Engineer: A methionine flanked by arginines marks this site on a copper(I)-binding protein from Chromatiaceae.

The target sequence is: MPGYASPLLAATLFTALSFSALGAEVSIGDPYARAVPPGQPNSAVFMSLENQTGENQALVGAESAVSEVVELHTHVEEDGMMRMRRIEKIEVPAGETVTLKPGGLHVMLIGLKQPLEPGDTVDLTLTFEDGSRIPVEAPVRRIEVQMQRTAH

The starting nanobody is: QVQLVESGGGLVQAGGSLRLSCAASGFTSSISIMHWYRQAPGKEREWVAAIFVDDGYTHYADSVKGRFTISRDNAKNTVYLQMNSLKPEDTAVYYCNVLADNPFGGWTNYWGQGTQVTVSS

In silico complex, binder last:
């Protein structure tokens, strides 16, 4: 009785988890720290955050050795009064640029441990919600403060 | 006119307690952060604690953590520093500092005149 069976080729499906290089990190543009007179307890860091990663991102923290505390802040206007507000994160939607600027979003430096004079550099590390950490060198600049208006 | 009036300093034995107060008045913009600083003889002024007025979030220097408590009374626009388990090393002039928002998008820090705290051994 001729019986020949071709062996079944068992194709082992090898599922390779391909770890593609994820898209570029959020890009940091024009970082700078506000110069403050000696003995002043606070300053801030400003920059632009450009998200070309293809996914929504959020800045969730920052660290720097120049101050006791580093926080994310915004300003809001309520009843004609500007109010600084601590926030947990700064959203940076996919394909968008978010600007941290005087009078708006900023990285707040609380309890400065050293002077911040023009010519100095503030080193900080930004932490994003996806776990990425981005080192930033922020030159200290004198900011041209808009002329303050005296309240009646 | 802007005024910061500190009170509650004095002489206390080591292990004792004091409560400092800072009453803020005359501000035309929002107070956002209130601080305590101190300056011991022959030393640079150092940060002690901060409180965020909006939500009451607090920060402390390591040297005072667990012994000092910063708090506020929004109805009186007053910040307090409860100082417990005082040590001779806590001897200093204690300064209130207030960060007030500028209505045009900046801020200004204001300093009080200071109150002396002396901790005897």
């Amino acid at each position: 009785m001729p019986g020949y069976a071709s062996p079944l080729l068992a194709a082992t499906l090898f599922t390779a988890l391909s770890f593609s290089a994820l898209g570029a990190e959020v890009s940091i543009g024009d970082p700078y720290a506000r110069a403050v007179p000696p003995g002043q307890p606070n300053s801030a860091v400003f920059m632009s955050l450009e998200n070309q990663t293809g996914e929504n991102q959020a800045l969730v923290g920052a660290e720097s050795a120049v101050s006791e505390v580093v926080e994310l802040h915004t300003h809001v206007e309520e009843d004609g009064m500007m109010r600084m507000r601590r926030i947990e994160k700064i959203e940076v939607p996919a394909g968008e640029t978010v600007t941290l600027k005087p009078g708006g979003l900023h990285v707040m430096l609380i309890g400065l441990k050293q002077p911040l004079e023009p010519g100095d550099t503030v080193d900080l590390t930004l932490t994003f919600e996806d776990g990425s950490r981005i080192p930033v060198e922020a030159p200290v600049r004198r900011i041209e403060v808009q002329m303050q208006r005296t309240a009646h | 006119q802007v005024q910061l009036v500190e009170s509650g300093g004095g002489l206390v034995q080591a292990g004792g307690s004091l409560r400092l107060s800072c009453a803020a008045s005359g501000f035309t913009s929002s107070i956002s952060i209130m601080h305590w600083y101190r300056q011991a003889p022959g030393k640079e002024r150092e940060w002690v604690a901060a409180i965020f007025v909006d939500d009451g979030y607090t920060h402390y220097a390591d040297s005072v953590k667990g012994r000092f408590t910063i708090s506020r009374d929004n109805a009186k626009n007053t910040v307090y520093l409860q100082m417990n388990s005082l040590k001779p090393e806590d001897t200093a002039v204690y300064y209130c500092n207030v960060l007030a928002d500028n209505p045009f998008g900046g801020w200004t820090n204001y300093w009080g005149q200071g109150t002396q705290v002396t901790v005897s051994s």

Analyst: Every structure and outcome here is computed, and none rests on a binding measurement. Numbering runs sequentially along each chain, without an antibody scheme. Mutations are always in the nanobody, and each design builds on the incumbent, the best so far.

Engineer: What comes of Tyr57 to Asn in CDR2, with Phe104 to Trp and Trp107 to Phe in CDR3?

Analyst: That design scores below the start, which remains the incumbent. Tyr57 lies against target Arg86, which the shorter Asn hardly reaches. Trp104 trades target Gln148 and Arg149 for Gln146 and Met147, while Phe107 keeps its predecessor's partners and adds target Arg34. Uncovering Arg86 may be the cost.

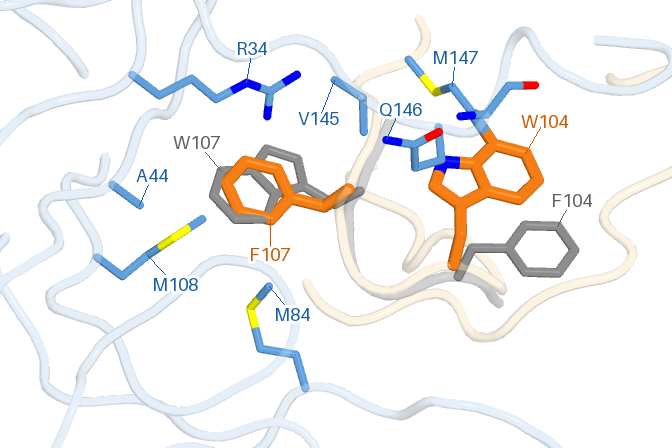
Trp107 to Phe and Phe104 to Trp near target Arg34, Met84 and Met147, with old side chains gray, new ones orange and target residues blue. Dashes in these pictures mark polar contacts in a single prediction; a bond that most other predictions lack is treated as absent in the text.

Engineer: And Ser29 to Thr, Asp55 to Gln and Asn102 to Asp, one in each CDR?

Analyst: Computed binding is about level, so nothing is kept. Gln55 gives up a salt bridge to target Arg86 but hydrogen-bonds to its backbone and rests against it and Arg85, perhaps an even exchange. The other two positions are peripheral.

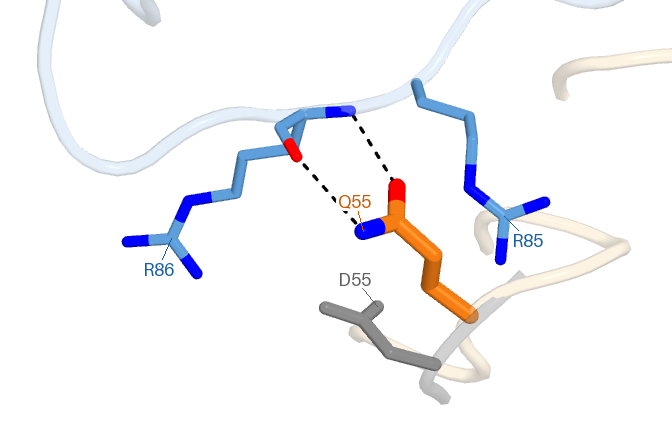
Asp55 to Gln beside target Arg85 and Arg86.

Engineer: What about Asp55 to Trp and His59 to Ile, both in CDR2?

Analyst: It is far inferior by the score, and has no reliable pose. These hydrophobic side chains can reproduce neither the salt bridge to target Arg86 nor His59's hydrogen bond to target Glu71, which may explain the drop.

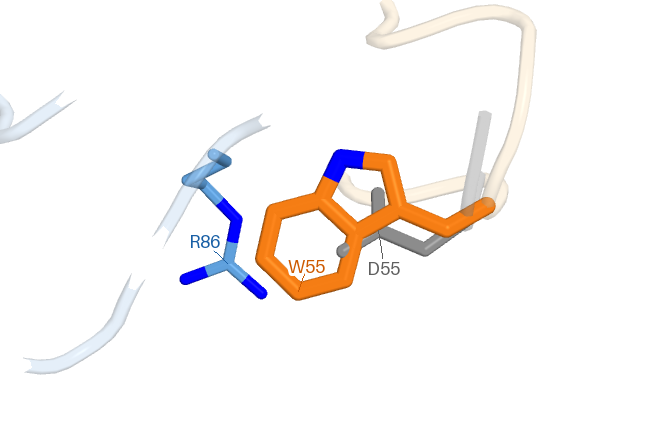
Asp55 to Trp, laid onto the earlier pose, beside target Arg86.

Engineer: How does Ser32 to Arg in CDR1 fare with Phe104 to Glu?

Analyst: Computed binding goes down sharply, and the placement is uncertain. Ser32 hydrogen-bonds to the backbone of target Met84, the methionine between arginines, where a long cation could be crowded and repelled. Phe104's aromatic packing goes too.

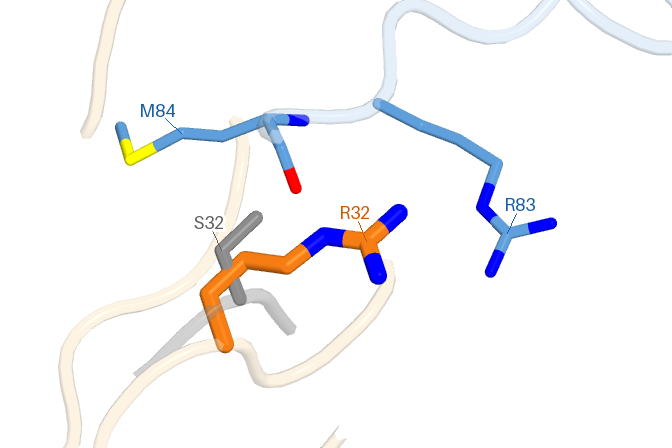
Ser32 to Arg near target Arg83 and Met84.

Engineer: What about Ser30 to Thr in CDR1 and Asn109 to Asp in CDR3?

Analyst: This design is predicted to bind more tightly and becomes the incumbent. Thr30 still touches target Arg83 and adds a hydrogen bond to the Met82 backbone. Asp109, like Asn, contacts target Pro41 and hydrogen-bonds to Asn42. Nanobody Trp107 gains a backbone hydrogen bond to target Arg34. The added bonds plausibly help, though neither mutation is isolated.

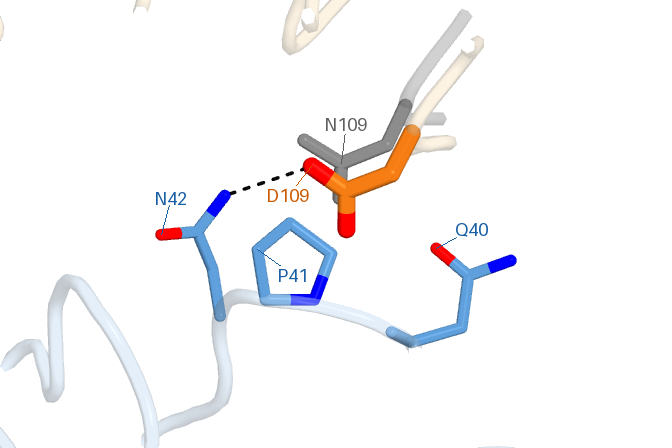
Asn109 to Asp beside target Gln40, Pro41 and Asn42.

Engineer: And Phe52 to Ala in CDR2, with Pro103 to Arg in CDR3?

Analyst: It roughly ties with the incumbent, which stays. Ala52 loses the ring's contacts with target His73 and Arg86, while position 103 only grazes target Met82 either way. The ring appears dispensable.

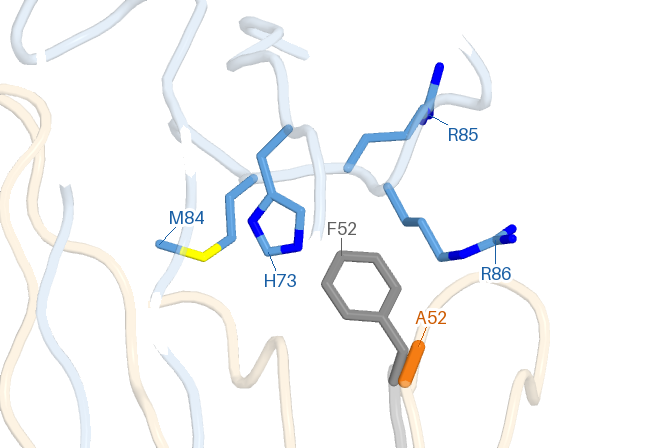
Phe52 to Ala near target His73 and Arg86.

Engineer: What follows from His35 to Leu in CDR1, Tyr57 to Glu, and Asn97 to Met in CDR3?

Analyst: The design underperforms badly in silico, with no trustworthy pose. In the incumbent, His35 hydrogen-bonds to target Asn42, Tyr57 covers target Arg86, and Asn97 meets target Pro41. With all three changed, the cause cannot be assigned.

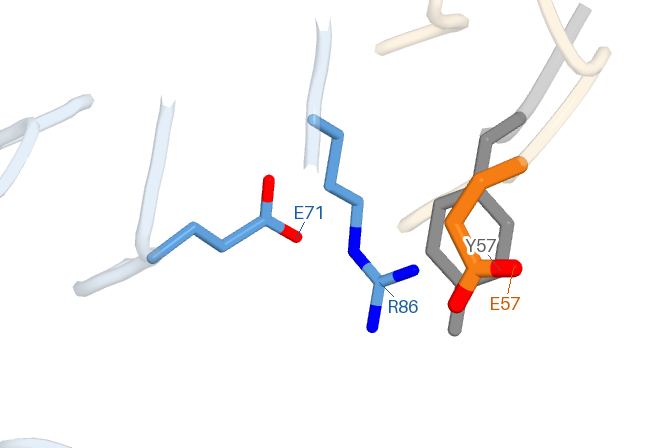
Tyr57 to Glu near target Glu71 and Arg86.

Engineer: How about Thr30 to Tyr and Ile33 to Gln, within CDR1?

Analyst: It is predicted to bind much more weakly. Tyr30 retains target Arg83 but loses the bond to the Met82 backbone, and Gln33 is as loosely engaged as Ile. Hydrogen bonds from Ser32 to target Met84 and Asp101 to target His75 also vanish, suggesting that bulk unsettles the fit along this strand.

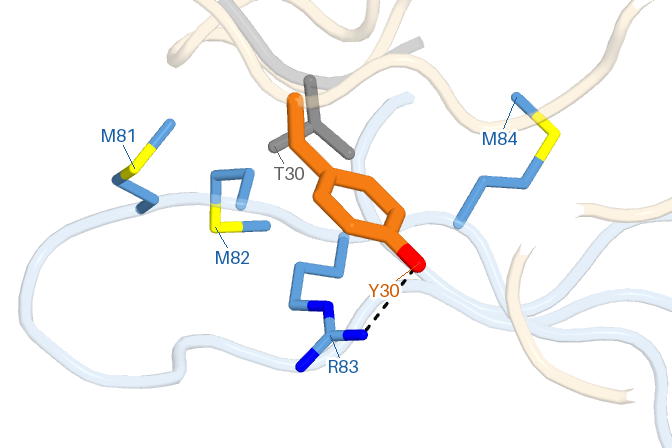
Thr30 to Tyr along target Met81 through Met84.

Engineer: And Ser32 to Asp, with Asp54 to Tyr and Tyr57 to Phe in CDR2?

Analyst: That scores below the incumbent. Asp32 preserves the bond to target Met84, and Phe57 still covers target Arg86. Tyr54, however, replaces salt bridges to target Arg83 and Arg85 with simple packing against Arg85, so that lost pairing is the likeliest cause.

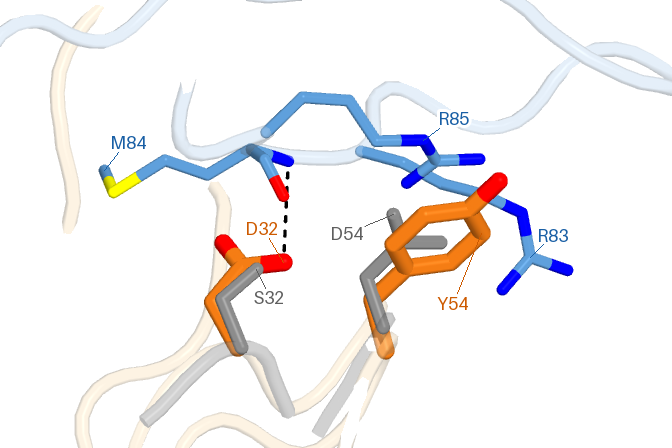
Asp54 to Tyr and Ser32 to Asp beside target Arg83, Met84 and Arg85.

Engineer: What about Thr30 to Ser, with Asp101 to Thr in CDR3?

Analyst: The score hardly moves, and the incumbent stands. Ser30 keeps the bond to target Met82 and adds one to Arg83. Thr101 touches target Met82 but drops the hydrogen bond to His75, and nanobody Asp55 loses its salt bridge. Gains and losses may cancel.

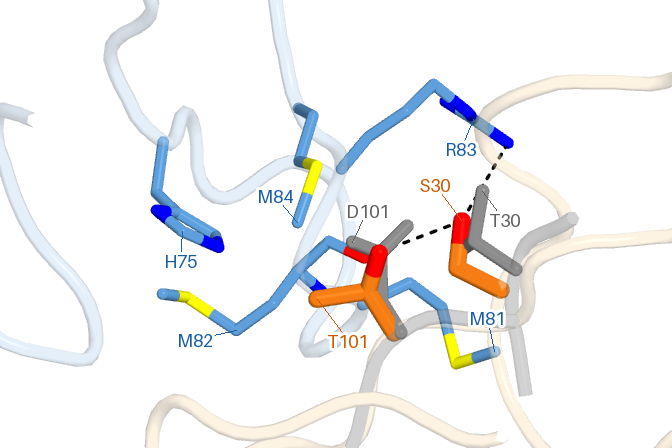
Asp101 to Thr and Thr30 to Ser near target His75, Met82 and Arg83.

Engineer: What happens with Ser32 to Gly, plus Leu99 to Glu and Asp101 to Ser in CDR3?

Analyst: Computed binding goes down steeply, leaving no dependable pose. Leu99 normally sits against target Asn42 and Met84, where burying a charge could be costly. The other mutations remove the side chains that hydrogen-bond to target Met84 and His75.

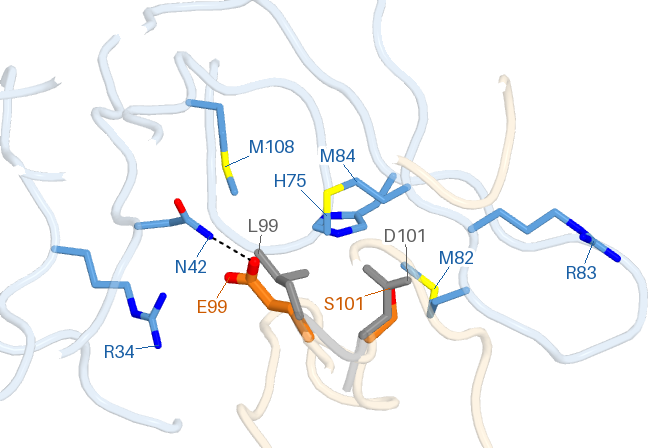
Asp101 to Ser and Leu99 to Glu near target Asn42, His75 and Met84.

Engineer: And Ile33 to Tyr, with Gly106 to Arg in CDR3?

Analyst: It performs comparably in silico and is not adopted. Tyr33 reaches target Ile110 and hydrogen-bonds to Glu71, but nanobody Ser32 loses its bond to target Met84, possibly offsetting that. Arg106 merely brushes target Arg34.

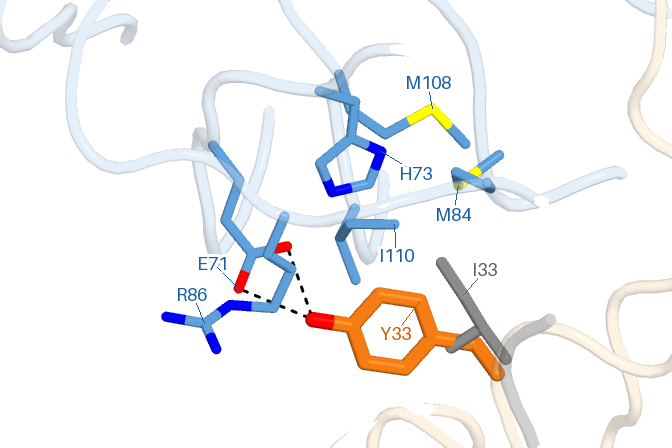
Ile33 to Tyr near target Glu71, His73 and Ile110.

Engineer: How do Thr30 to Arg and Asp55 to Phe fare?

Analyst: They score far below the incumbent, and the pose is unresolved. Arg30 would bring positive charge near target Arg83, while Phe55 removes the negative charge facing target Arg86. Both seem ill suited to this basic strand.

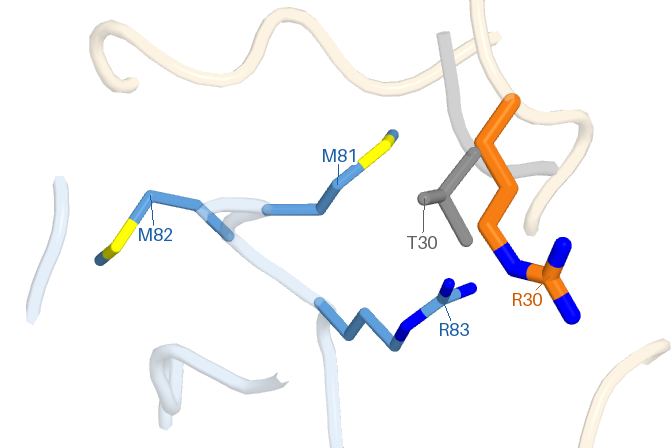
Thr30 to Arg beside target Met81, Met82 and Arg83.

Engineer: What about Thr30 to Ser, Ser32 to Asp and Phe52 to Leu?

Analyst: This design is superior by the score, so all three carry forward. Ser30 loses the bond to target Met82, but Asp32 holds the Met84 backbone while nestling against target Arg83 and Met84. Leu52 touches target Glu71 and Arg86. An acid plausibly suits these basic surroundings, although Asp32 also appears in the losing design with Tyr54.

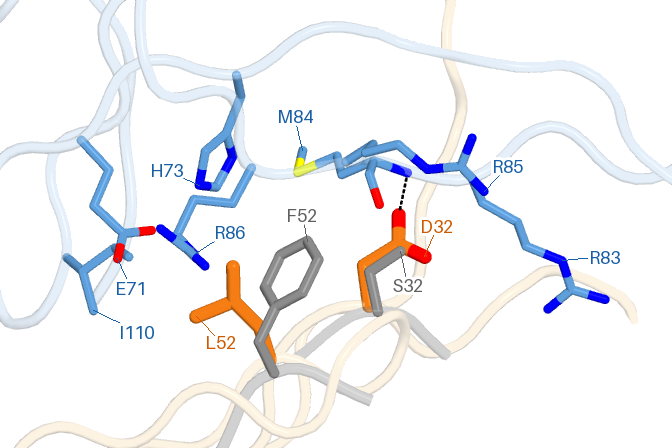
Phe52 to Leu and Ser32 to Asp near target Glu71, Arg83, Met84 and Arg86.

Engineer: And Ser30 to Thr with His35 to Ser?

Analyst: Computed binding goes up, making this the incumbent. Thr30 restores the bond to the target's Met82 backbone, while Ser35 gives up target Pro41 and Asn42. Framework Arg45 and Trp111 gain hydrogen bonds to the backbone of target Gly39, and Asp54 gains a salt bridge to target Arg83. The smaller residue at 35 may let the nanobody settle differently, but its share is uncertain.

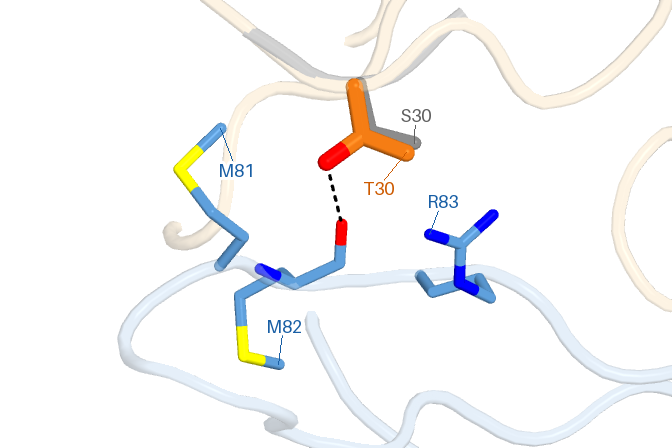
Ser30 to Thr beside target Met81, Met82 and Arg83.

Engineer: What comes of Pro103 to Asp and Phe104 to Ala?

Analyst: Predicted binding is essentially unchanged, and neither is kept. The old residues graze target Met82 and lean on Met147, respectively, whereas the new ones make no lasting contact. This part of CDR3 seems to contribute little.

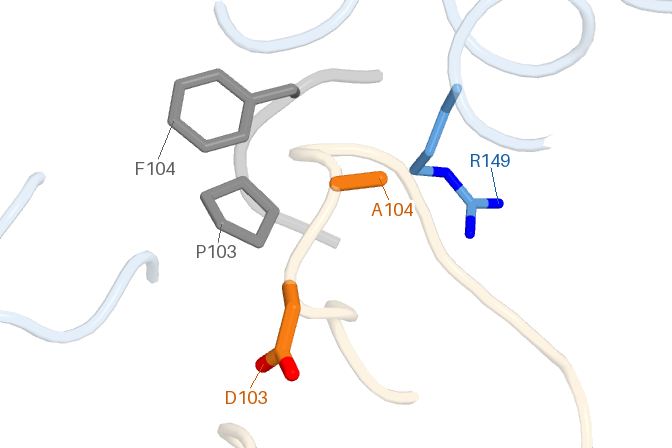
Phe104 to Ala and Pro103 to Asp near target Arg149, with the old binder laid onto the new pose.

Engineer: And Asp54 to Trp, Phe104 to Val and Trp107 to Glu?

Analyst: It underperforms by a wide margin in silico, and the pose shifts. Trp54 touches target Arg83 and Arg85 without salt bridges. Glu107 pairs with target Arg34 but forfeits the ring's packing against Ala44, His75, Met84 and His106. Since position 104 tolerates Ala, these losses probably matter more than Val104.

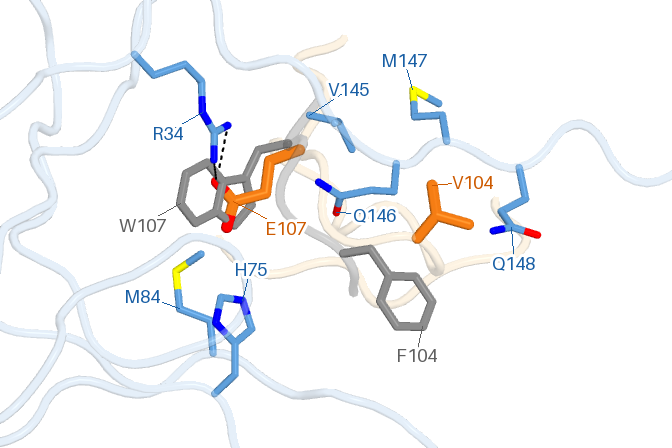
Trp107 to Glu and Phe104 to Val near target Arg34, His75, Met84 and Gln148.

Engineer: Which design is best overall?

Analyst: The one carrying Ser30 to Thr, Ser32 to Asp, His35 to Ser, Phe52 to Leu and Asn109 to Asp. It scores far above the start, with a confidently predicted interface.

Its sequence is: QVQLVESGGGLVQAGGSLRLSCAASGFTSTIDIMSWYRQAPGKEREWVAAILVDDGYTHYADSVKGRFTISRDNAKNTVYLQMNSLKPEDTAVYYCNVLADNPFGGWTDYWGQGTQVTVSS

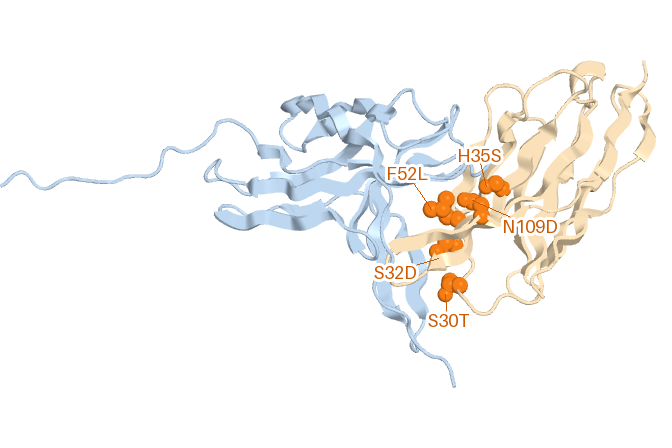
The final complex, with the target pale blue, the binder pale orange and side chains that differ from the start as orange spheres.

Engineer: What does this target want from a binder?

Analyst: Along the target strand from Met82 to Arg86, the predictions favor small polar side chains that bond to its backbone, as Thr30 and Asp32 do, and acids facing its arginines, especially Asp54. Position 55 accepts Asp or Gln, and Tyr57 is worth retaining, since every design replacing it scores lower.

They also favor hydrophobic Leu99 and aromatic Trp107 against target Met84, Asp109 bonding to target Asn42, and framework contacts around target Gly39 and Pro41. Nanobody positions 52, 103 and 104 look permissive. Because the mutations come in groups, the cautions are inferences: avoid bulky or positive residues at 30 and 32, aromatics replacing the acids at 54 and 55, and acids at 99 and 107.